# Antibody substitutions at the surface of a SipL SPOCS domain

The target is a SipL SPOCS domain-containing protein from Clostridium, possibly a single domain of it. The binding site lies mainly on β-strands, where hydrophobic side chains sit among charged and polar ones.

Target sequence: MKDYNIAVNGLTASEKVSRNLRNIPHSKIEQSNILRLSYMPYEVSKILSVNIGISIKTFKKTKLDKGCKVNIIGFRNIDINYLASDSDKEVHELKYKIPFSTELSYNYNDIKVKNVYVPVDKLQLKILDPKQLILETRVYVAPVVL

Starting antibody Fv: VH: QVQLQESGPGLVKPSETLSLTCTVSGFSVINHGWHWVRQAPGKGLEWLGVIFNGEYTYYNTPFTSRLTISVDTSKNQFSLKLSSVTAADTAVYYCARTGFLKLDHWGQGTLVTVSS VL: EIVLTQSPDFQSVTPKEKVTITCRASQSVGNYLHWYQQKPDQSPKLLIKHATTLESGIPSRFSGSGSGTDFTLTINSLEAEDAATYYCQQTYSQPFTFGQGTKLEIK

Modelled complex:
Amino acid sequence: MKDYNIAVNGLTASEKVSRNLRNIPHSKIEQSNILRLSYMPYEVSKILSVNIGISIKTFKKTKLDKGCKVNIIGFRNIDINYLASDSDKEVHELKYKIPFSTELSYNYNDIKVKNVYVPVDKLQLKILDPKQLILETRVYVAPVVL
Amino acid sequence: QVQLQESGPGLVKPSETLSLTCTVSGFSVINHGWHWVRQAPGKGLEWLGVIFNGEYTYYNTPFTSRLTISVDTSKNQFSLKLSSVTAADTAVYYCARTGFLKLDHWGQGTLVTVSS
Amino acid sequence: EIVLTQSPDFQSVTPKEKVTITCRASQSVGNYLHWYQQKPDQSPKLLIKHATTLESGIPSRFSGSGSGTDFTLTINSLEAEDAATYYCQQTYSQPFTFGQGTKLEIK
Repeated sequence: MKDYNIAVNGLTASEKVSRNLRNIPHSKIEQSNILRLSYMPYEVSKILSVNIGISIKTFKKTKLDKGCKVNIIGFRNIDINYLASDSDKEVHELKYKIPFSTELSYNYNDIKVKNVYVPVDKLQLKILDPKQLILETRVYVAPVVL
Repeated sequence: QVQLQESGPGLVKPSETLSLTCTVSGFSVINHGWHWVRQAPGKGLEWLGVIFNGEYTYYNTPFTSRLTISVDTSKNQFSLKLSSVTAADTAVYYCARTGFLKLDHWGQGTLVTVSS
Repeated sequence: EIVLTQSPDFQSVTPKEKVTITCRASQSVGNYLHWYQQKPDQSPKLLIKHATTLESGIPSRFSGSGSGTDFTLTINSLEAEDAATYYCQQTYSQPFTFGQGTKLEIK
């Protein structure tokens, strides 16, 4: 049926994610979000492509009596191209900025967080009705520490 | 390890409203789809409905006029209300979570009997 | 609404036998077809996701095949603990319906 062959960009293969995160503290975040088209004049007939990017809002280390915590807040930036009907060749675009957050604990407090590695290894986008989509993602979050 | 737990009265009188709550731990109730499924004694599984994002609901056709699924984010719970019950609504009621459009976590189930 | 029809409704089986259960959808569901196991007096448990992918922690004797309208759950060497009722469910289109179930018993 429709949406089997959506072009999906921004994913990292699960095998590569497993290799890159071997023995590295990380969080796994699975989220399901309804994306509403209430403000658009068109209904969705067919999804052509979806792009996912990650932006980090903050990452903050908090010292504890033993160890520390790293709190990470970011966004999944979603760009969708779609057709409003099977006979209409005009491509429409949707953009969403969807938050995620997580917290990791470390048994030692001398870490310095340089960056955050946030691969996405799974994304599923499906039409639930003509004005609502369901987006499901699996995102990993790993502080890069010195 | 158990992350979903149903609660509510085990006995409901005919014509009244069946009300159940599922307490969710380890997950945020606004991040996934949260389902109610029931099973009459000796019968199969019947999908009742789902709520996504604490707001968007879809109900199985026979229940659209009687069923309400809602979320309480402050308690991390979601609830079922089924109005105008009859003996046919006697069943074990399960709450469940969807991940990637499959029911990957289930509650223990709670028996609700509809009887005078 | 998409109707899922399972076959057989009931099967009495000998340990170590190969068991095949089918699920037929009234219209295509792509790979949005999942299999659940429910042992007596227990909650259902996900076995096979998206038609063919084994859920983590499920023994490799279980497998799923098919796409579109015709799906099969196979138990390649039945163990006594596999006595249960098996359900397919589609999540292609709401309402997310279940099949009627297939009960397996041990002889």

All structures and outcomes here are computed predictions, plausible but not verified by measurement. Numbering is sequential along each chain. Antibody residues are marked heavy-chain or light-chain, and unmarked residues belong to the target. Each mutant is made from, and compared with, the template, meaning the best design so far.

## The heavy chain around target I134

What happens when heavy-chain L101R puts an arginine in CDR-H3?

The mutant is a far poorer predicted binder. The leucine packs against target K126 and I134 while its backbone hydrogen-bonds to E136, whereas the arginine mutant has no reliable modelled pose. A positive charge probably suits neither the hydrophobic isoleucine nor the like-charged lysine.

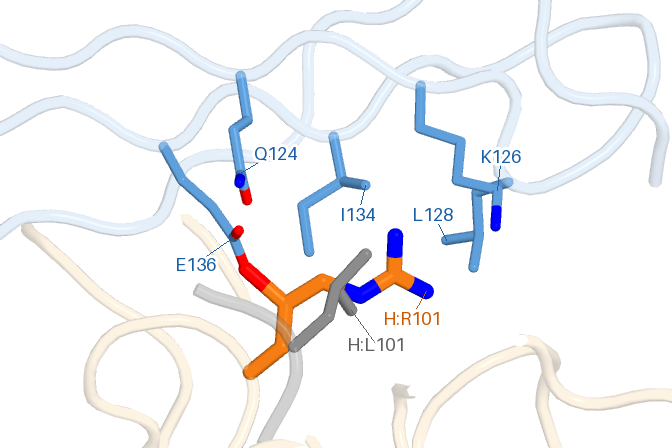
Heavy-chain L101R near K126, I134 and E136, with the old side chain gray, the new one orange and target residues blue. Here and below, any dashes link polar atoms that lie close in one sampled model; the text follows the consensus of the predictions, so the two can differ.

How does heavy-chain F52L, in CDR-H2, fare?

It is predicted to be damaging. The phenylalanine rests on target I34 and I134, and with leucine the binding arrangement becomes uncertain. Leucine is also hydrophobic, so the ring's size and flat shape may be what matter.

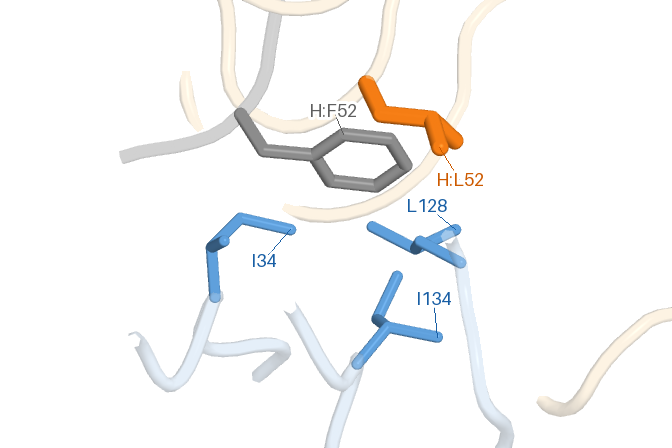
Heavy-chain F52L beside target I34, L128 and I134.

## The light-chain rim

What is the effect of light-chain H50Q, in CDR-L2?

The result is a poorer predicted binder. The histidine only grazes target Q124, yet the glutamine mutant cannot be placed with confidence. So slight a contact does not explain the loss.

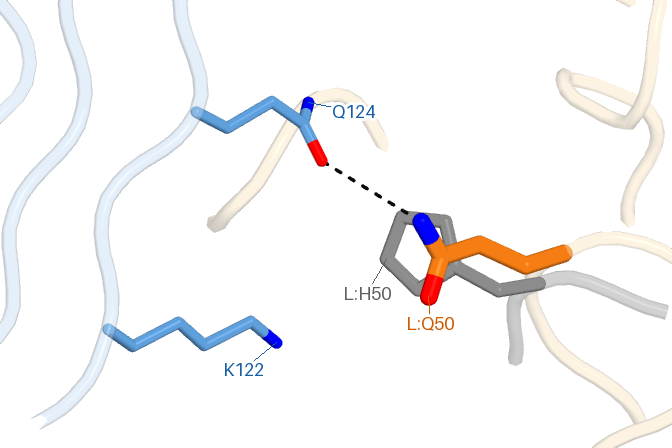
Light-chain H50Q beside target K122 and Q124.

Does adding a ring to CDR-L1 with light-chain G30Y change anything?

The substitution is predicted to be tolerated, with about the same outcome as the template, and is not kept. Glycine has no steady contact, while tyrosine lies against target M1 and Y4. Elsewhere, heavy-chain N31 loses its backbone-to-backbone hydrogen bond with S32, which may offset the added packing.

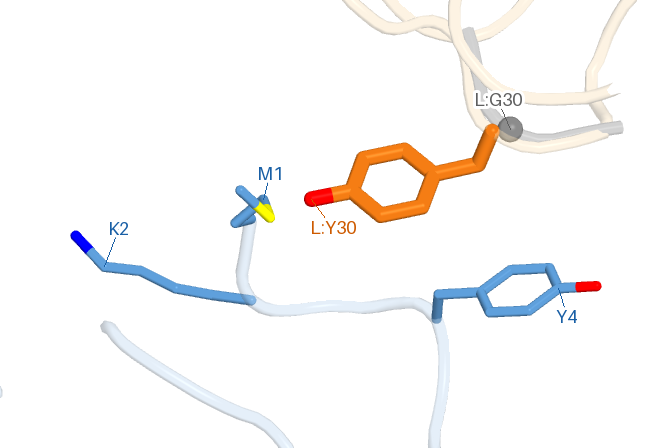
Light-chain G30Y with target M1, K2 and Y4.

## CDR-H3 and the strand carrying target E136

What follows when heavy-chain F100Y adds a hydroxyl?

It is predicted to be severely damaging. The phenylalanine nestles among target K122, Q124, E136, T137 and R138, with a backbone hydrogen bond to E136. Tyrosine yields no dependable pose. Although these neighbors are polar, their carbon segments may enclose the ring too closely to admit a hydroxyl.

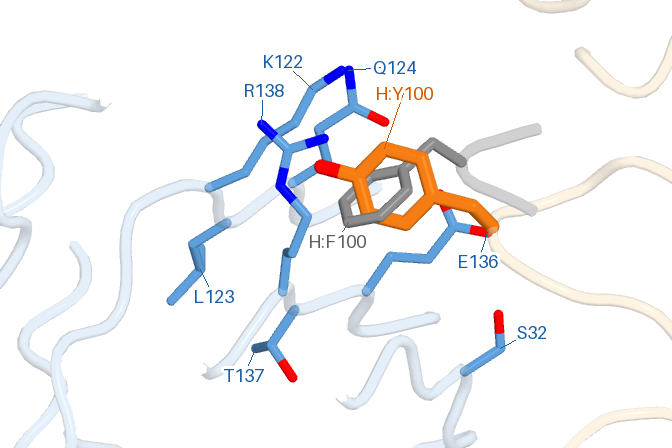
Heavy-chain F100Y among target K122, Q124, E136, T137 and R138.

And what of heavy-chain G99Y, one position earlier?

This mutant is a far better predicted binder and becomes the template. Glycine scarcely reaches target E136, whereas tyrosine packs against E30 and hydrogen-bonds to the backbone of T137. The ring plausibly fills vacant space while its hydroxyl anchors it.

The gain may also reflect changes elsewhere. Heavy-chain N31 trades its backbone-to-backbone bond with S32 for side-chain bonds to the backbones of E30 and S32, heavy-chain H32 gains a hydrogen bond to S32, and heavy-chain K102 no longer sits near the like-charged K122.

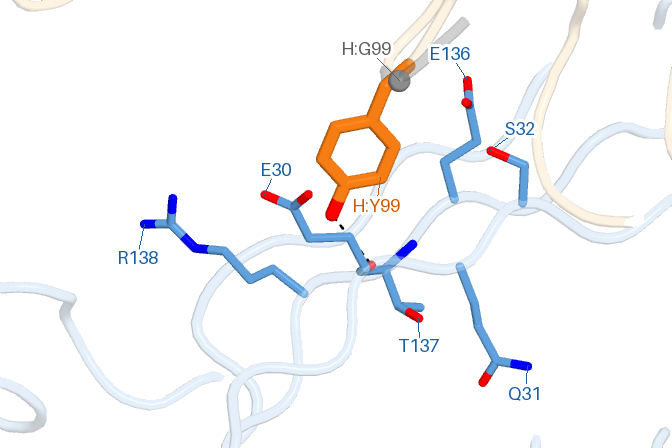
Heavy-chain G99Y with target E30, E136 and T137.

## CDR-H1 and CDR-H2 along target E30 to R36

How does the new template respond to heavy-chain F52W?

Tryptophan makes it a much poorer predicted binder. Phenylalanine here contacts target I34, L128 and I134, but the mutant has no convincing pose. Since leucine also does worse, this patch seems to select for shape as well as hydrophobicity.

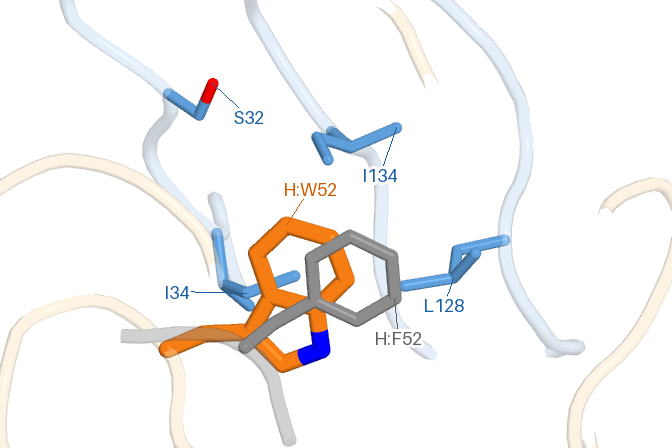
Heavy-chain F52W beside target I34, L128 and I134.

What does heavy-chain N31V do in CDR-H1?

The model predicts it to be very damaging. Asparagine hydrogen-bonds to the backbones of target E30 and S32 and leans on Q31; the valine mutant's contacts are unresolved. Valine's side chain cannot form hydrogen bonds, and its branching may also hinder a close approach to the strand.

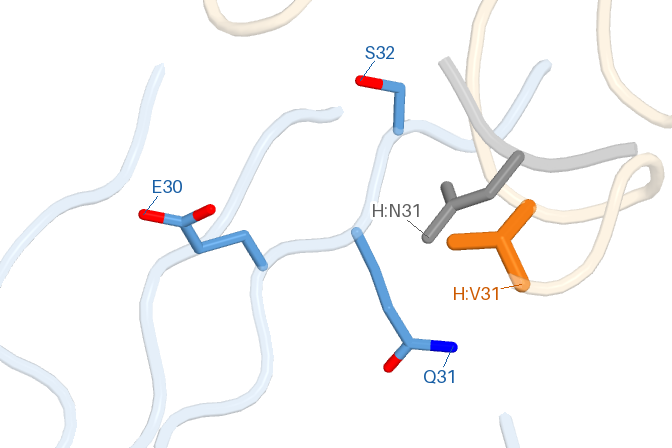
Heavy-chain N31V alongside target E30, Q31 and S32.

What comes of exchanging an acid for a ring in CDR-H2, with heavy-chain E55Y?

A far poorer predicted binder results. Glutamate only brushes target R36, and the tyrosine mutant is not reliably positioned. Lost charge attraction could contribute, but the contacts do not account for so large a drop.

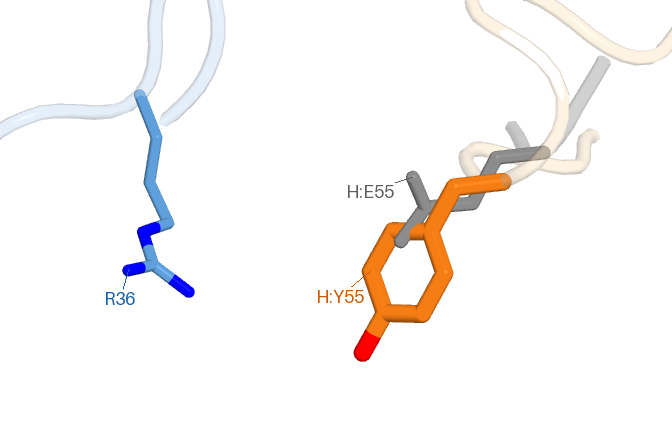
Heavy-chain E55Y near target R36.

## Both chains along target K122 to K126

How does light-chain Y32E, in CDR-L1, compare with the template?

It is a poorer predicted binder. Tyrosine covers target Q124 and K126, while glutamate keeps only K126, forming a salt bridge with it. Hydrogen bonds from heavy-chain Y58 to Q132 and light-chain H50 to Q124 disappear, as does heavy-chain L101's packing against I134. The salt bridge apparently cannot repay these losses.

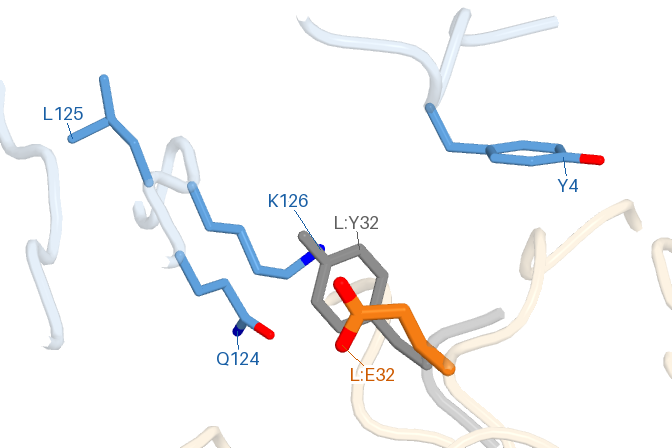
Light-chain Y32E beside target Q124 and K126.

What does heavy-chain F100Y do now that heavy-chain Y99 is its neighbor?

Again it is predicted to be severely damaging. Phenylalanine contacts target K122, L123, Q124, E136 and T137 and retains its backbone bond to E136, while tyrosine leaves the pose uncertain. The same result in both templates suggests that the site itself disfavors the hydroxyl.

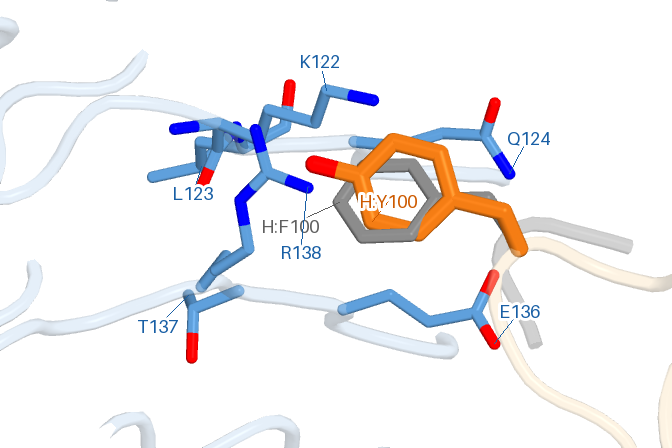
Heavy-chain F100Y among target K122, L123, Q124, E136 and T137.

Where does light-chain Y92T, in CDR-L3, leave the design?

It leaves a much poorer predicted binder. Tyrosine lies against target K126 and hydrogen-bonds to it through its own backbone; no trustworthy pose emerges with threonine. Threonine has the same backbone groups, so the missing ring is a likely cause.

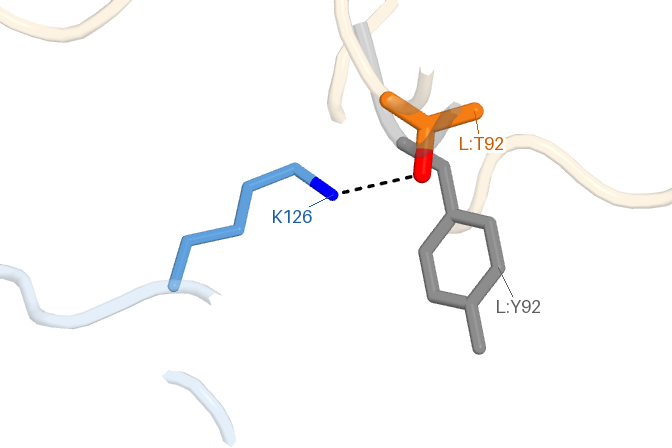
Light-chain Y92T next to target K126.

## CDR-H1 opposite target E30 to S32

What is the outcome of heavy-chain N31R?

Arginine is predicted to be tolerated, with no clear change, and the template stays. It keeps the contact with target Q31 and replaces asparagine's bonds to E30 and S32 with a backbone-to-backbone bond to S32. Heavy-chain H32 loses its bond to S32, while light-chain N31 gains packing and a backbone hydrogen bond with Y4. Unlike valine, arginine is unbranched near the backbone, which may let the loop stay against the strand.

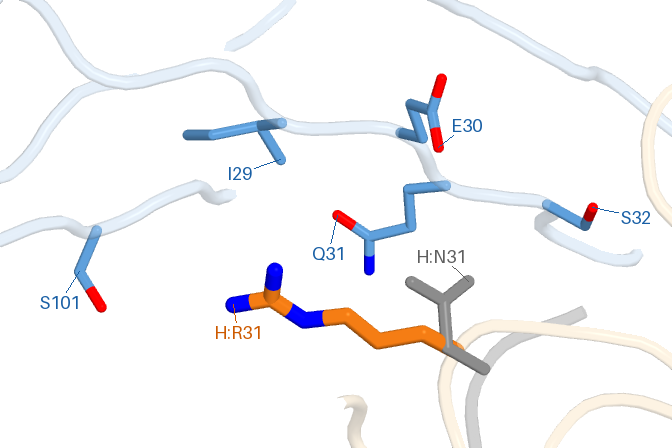
Heavy-chain N31R alongside target E30, Q31 and S32.

And arginine at the next position, heavy-chain H32R?

Here it is predicted to be highly damaging. Histidine packs against target E30 and Q31 and hydrogen-bonds to S32 and the E30 backbone. Despite the nearby acid, arginine gives no well-defined pose, perhaps because it cannot reproduce the compact ring's geometry.

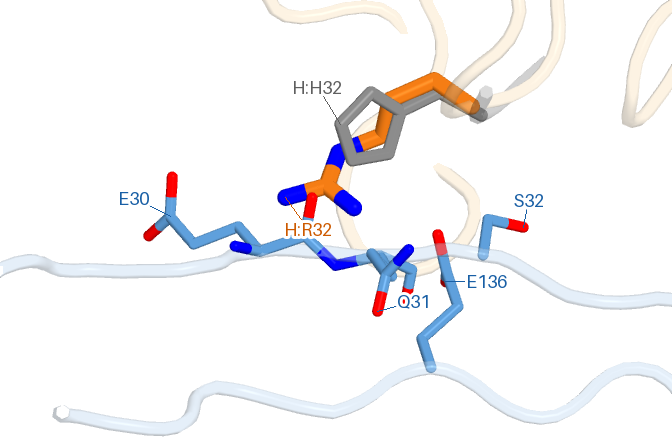
Heavy-chain H32R with target E30, Q31, S32 and E136.

## The heavy-chain core and its margins

What happens in CDR-H3 with heavy-chain L101M?

The mutant is a better predicted binder and replaces the template. Leucine contacts target K126 and I134 and bonds through its backbone to E136; methionine retains only the K126 contact. Also lost are heavy-chain R97's salt bridge to E30 and the hydrogen bonds from heavy-chain Y58 to Q132 and light-chain H50 to Q124. These changes do not explain the gain, though a flexible side chain without arginine's charge may fit more comfortably.

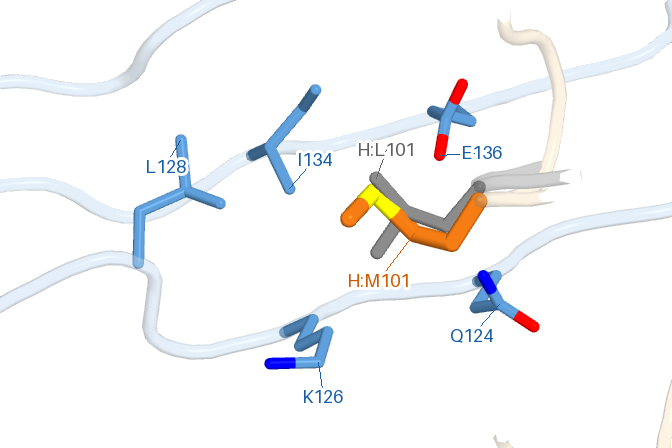
Heavy-chain L101M near target K126, I134 and E136.

What does shrinking a CDR-H1 side chain with heavy-chain F27V bring?

It is predicted to be advantageous and is carried forward. Phenylalanine hardly meets target E30, and valine has no persistent contact. Elsewhere, heavy-chain Y99 gains packing against E136, heavy-chain M101 makes the backbone bond to E136, and light-chain H50 recovers its bond to Q124. The benefit is presumably indirect, arising from how the loops settle.

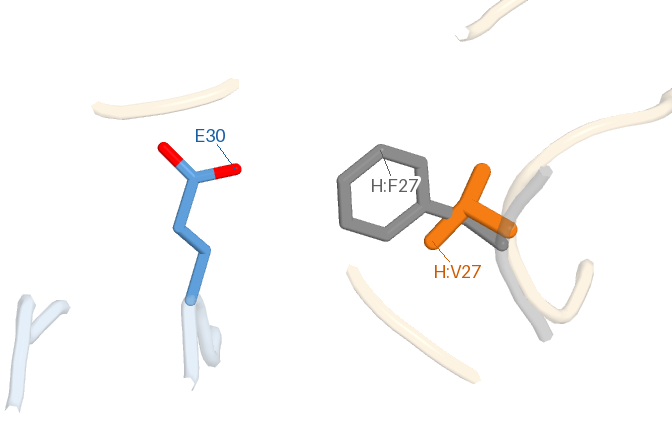
Heavy-chain F27V near target E30.

How does heavy-chain Y58W, in CDR-H2, turn out?

It gives a far poorer predicted binder. Tyrosine packs against target L128 and D129 and hydrogen-bonds to D129. Tryptophan touches L128 and Q132 but gives up D129, while heavy-chain Y99 loses its E136 packing and light-chain H50 its Q124 bond. The missing hydroxyl and the extra bulk may both contribute.

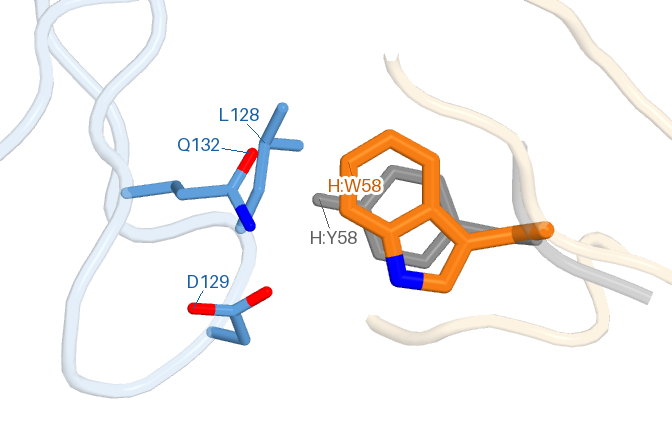
Heavy-chain Y58W beside target L128, D129 and Q132.

## The whole interface

The best design overall carries heavy-chain G99Y, L101M and F27V, and is a far better predicted binder than the start, with a confidently modelled interface.

Final sequence: VH: QVQLQESGPGLVKPSETLSLTCTVSGVSVINHGWHWVRQAPGKGLEWLGVIFNGEYTYYNTPFTSRLTISVDTSKNQFSLKLSSVTAADTAVYYCARTYFMKLDHWGQGTLVTVSS VL: EIVLTQSPDFQSVTPKEKVTITCRASQSVGNYLHWYQQKPDQSPKLLIKHATTLESGIPSRFSGSGSGTDFTLTINSLEAEDAATYYCQQTYSQPFTFGQGTKLEIK

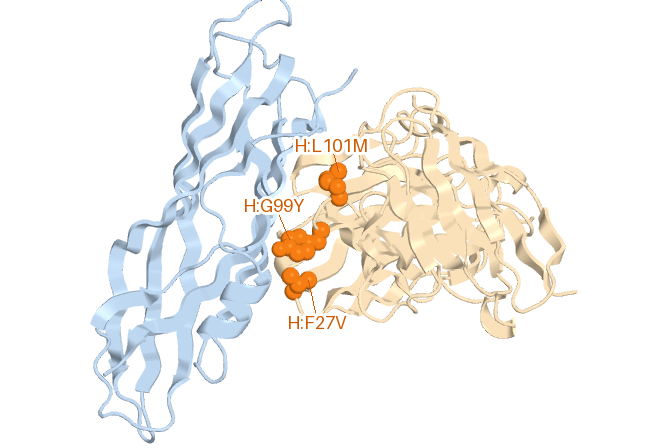
The final complex, with the target pale blue, the binder pale orange and side chains that differ from the start as orange spheres.

The predictions favor an aromatic, uncharged stretch of CDR-H3: heavy-chain Y99 reaching target E30 and the T137 backbone, heavy-chain F100 between the K122 and E136 strands, and heavy-chain M101 against K126 and I134. In CDR-H2, they favor heavy-chain F52 on the patch of I34, L128 and I134, heavy-chain Y58 bonding to D129, and keeping heavy-chain E55.

Along target E30 to S32, the preference is for hydrogen bonding from heavy-chain H32 and N31, with arginine tolerated in place of the latter. Light-chain Y32 and Y92 suit K126, and light-chain H50 suits Q124. Outside direct contact, valine is preferred to phenylalanine at heavy-chain position 27.

On the heavy chain, the predictions argue against a hydroxyl at 100, arginine at 32 or 101, valine at 31, and resizing the rings at 52 or 58. On the light chain, they argue against giving up either tyrosine beside K126, even for a salt bridge.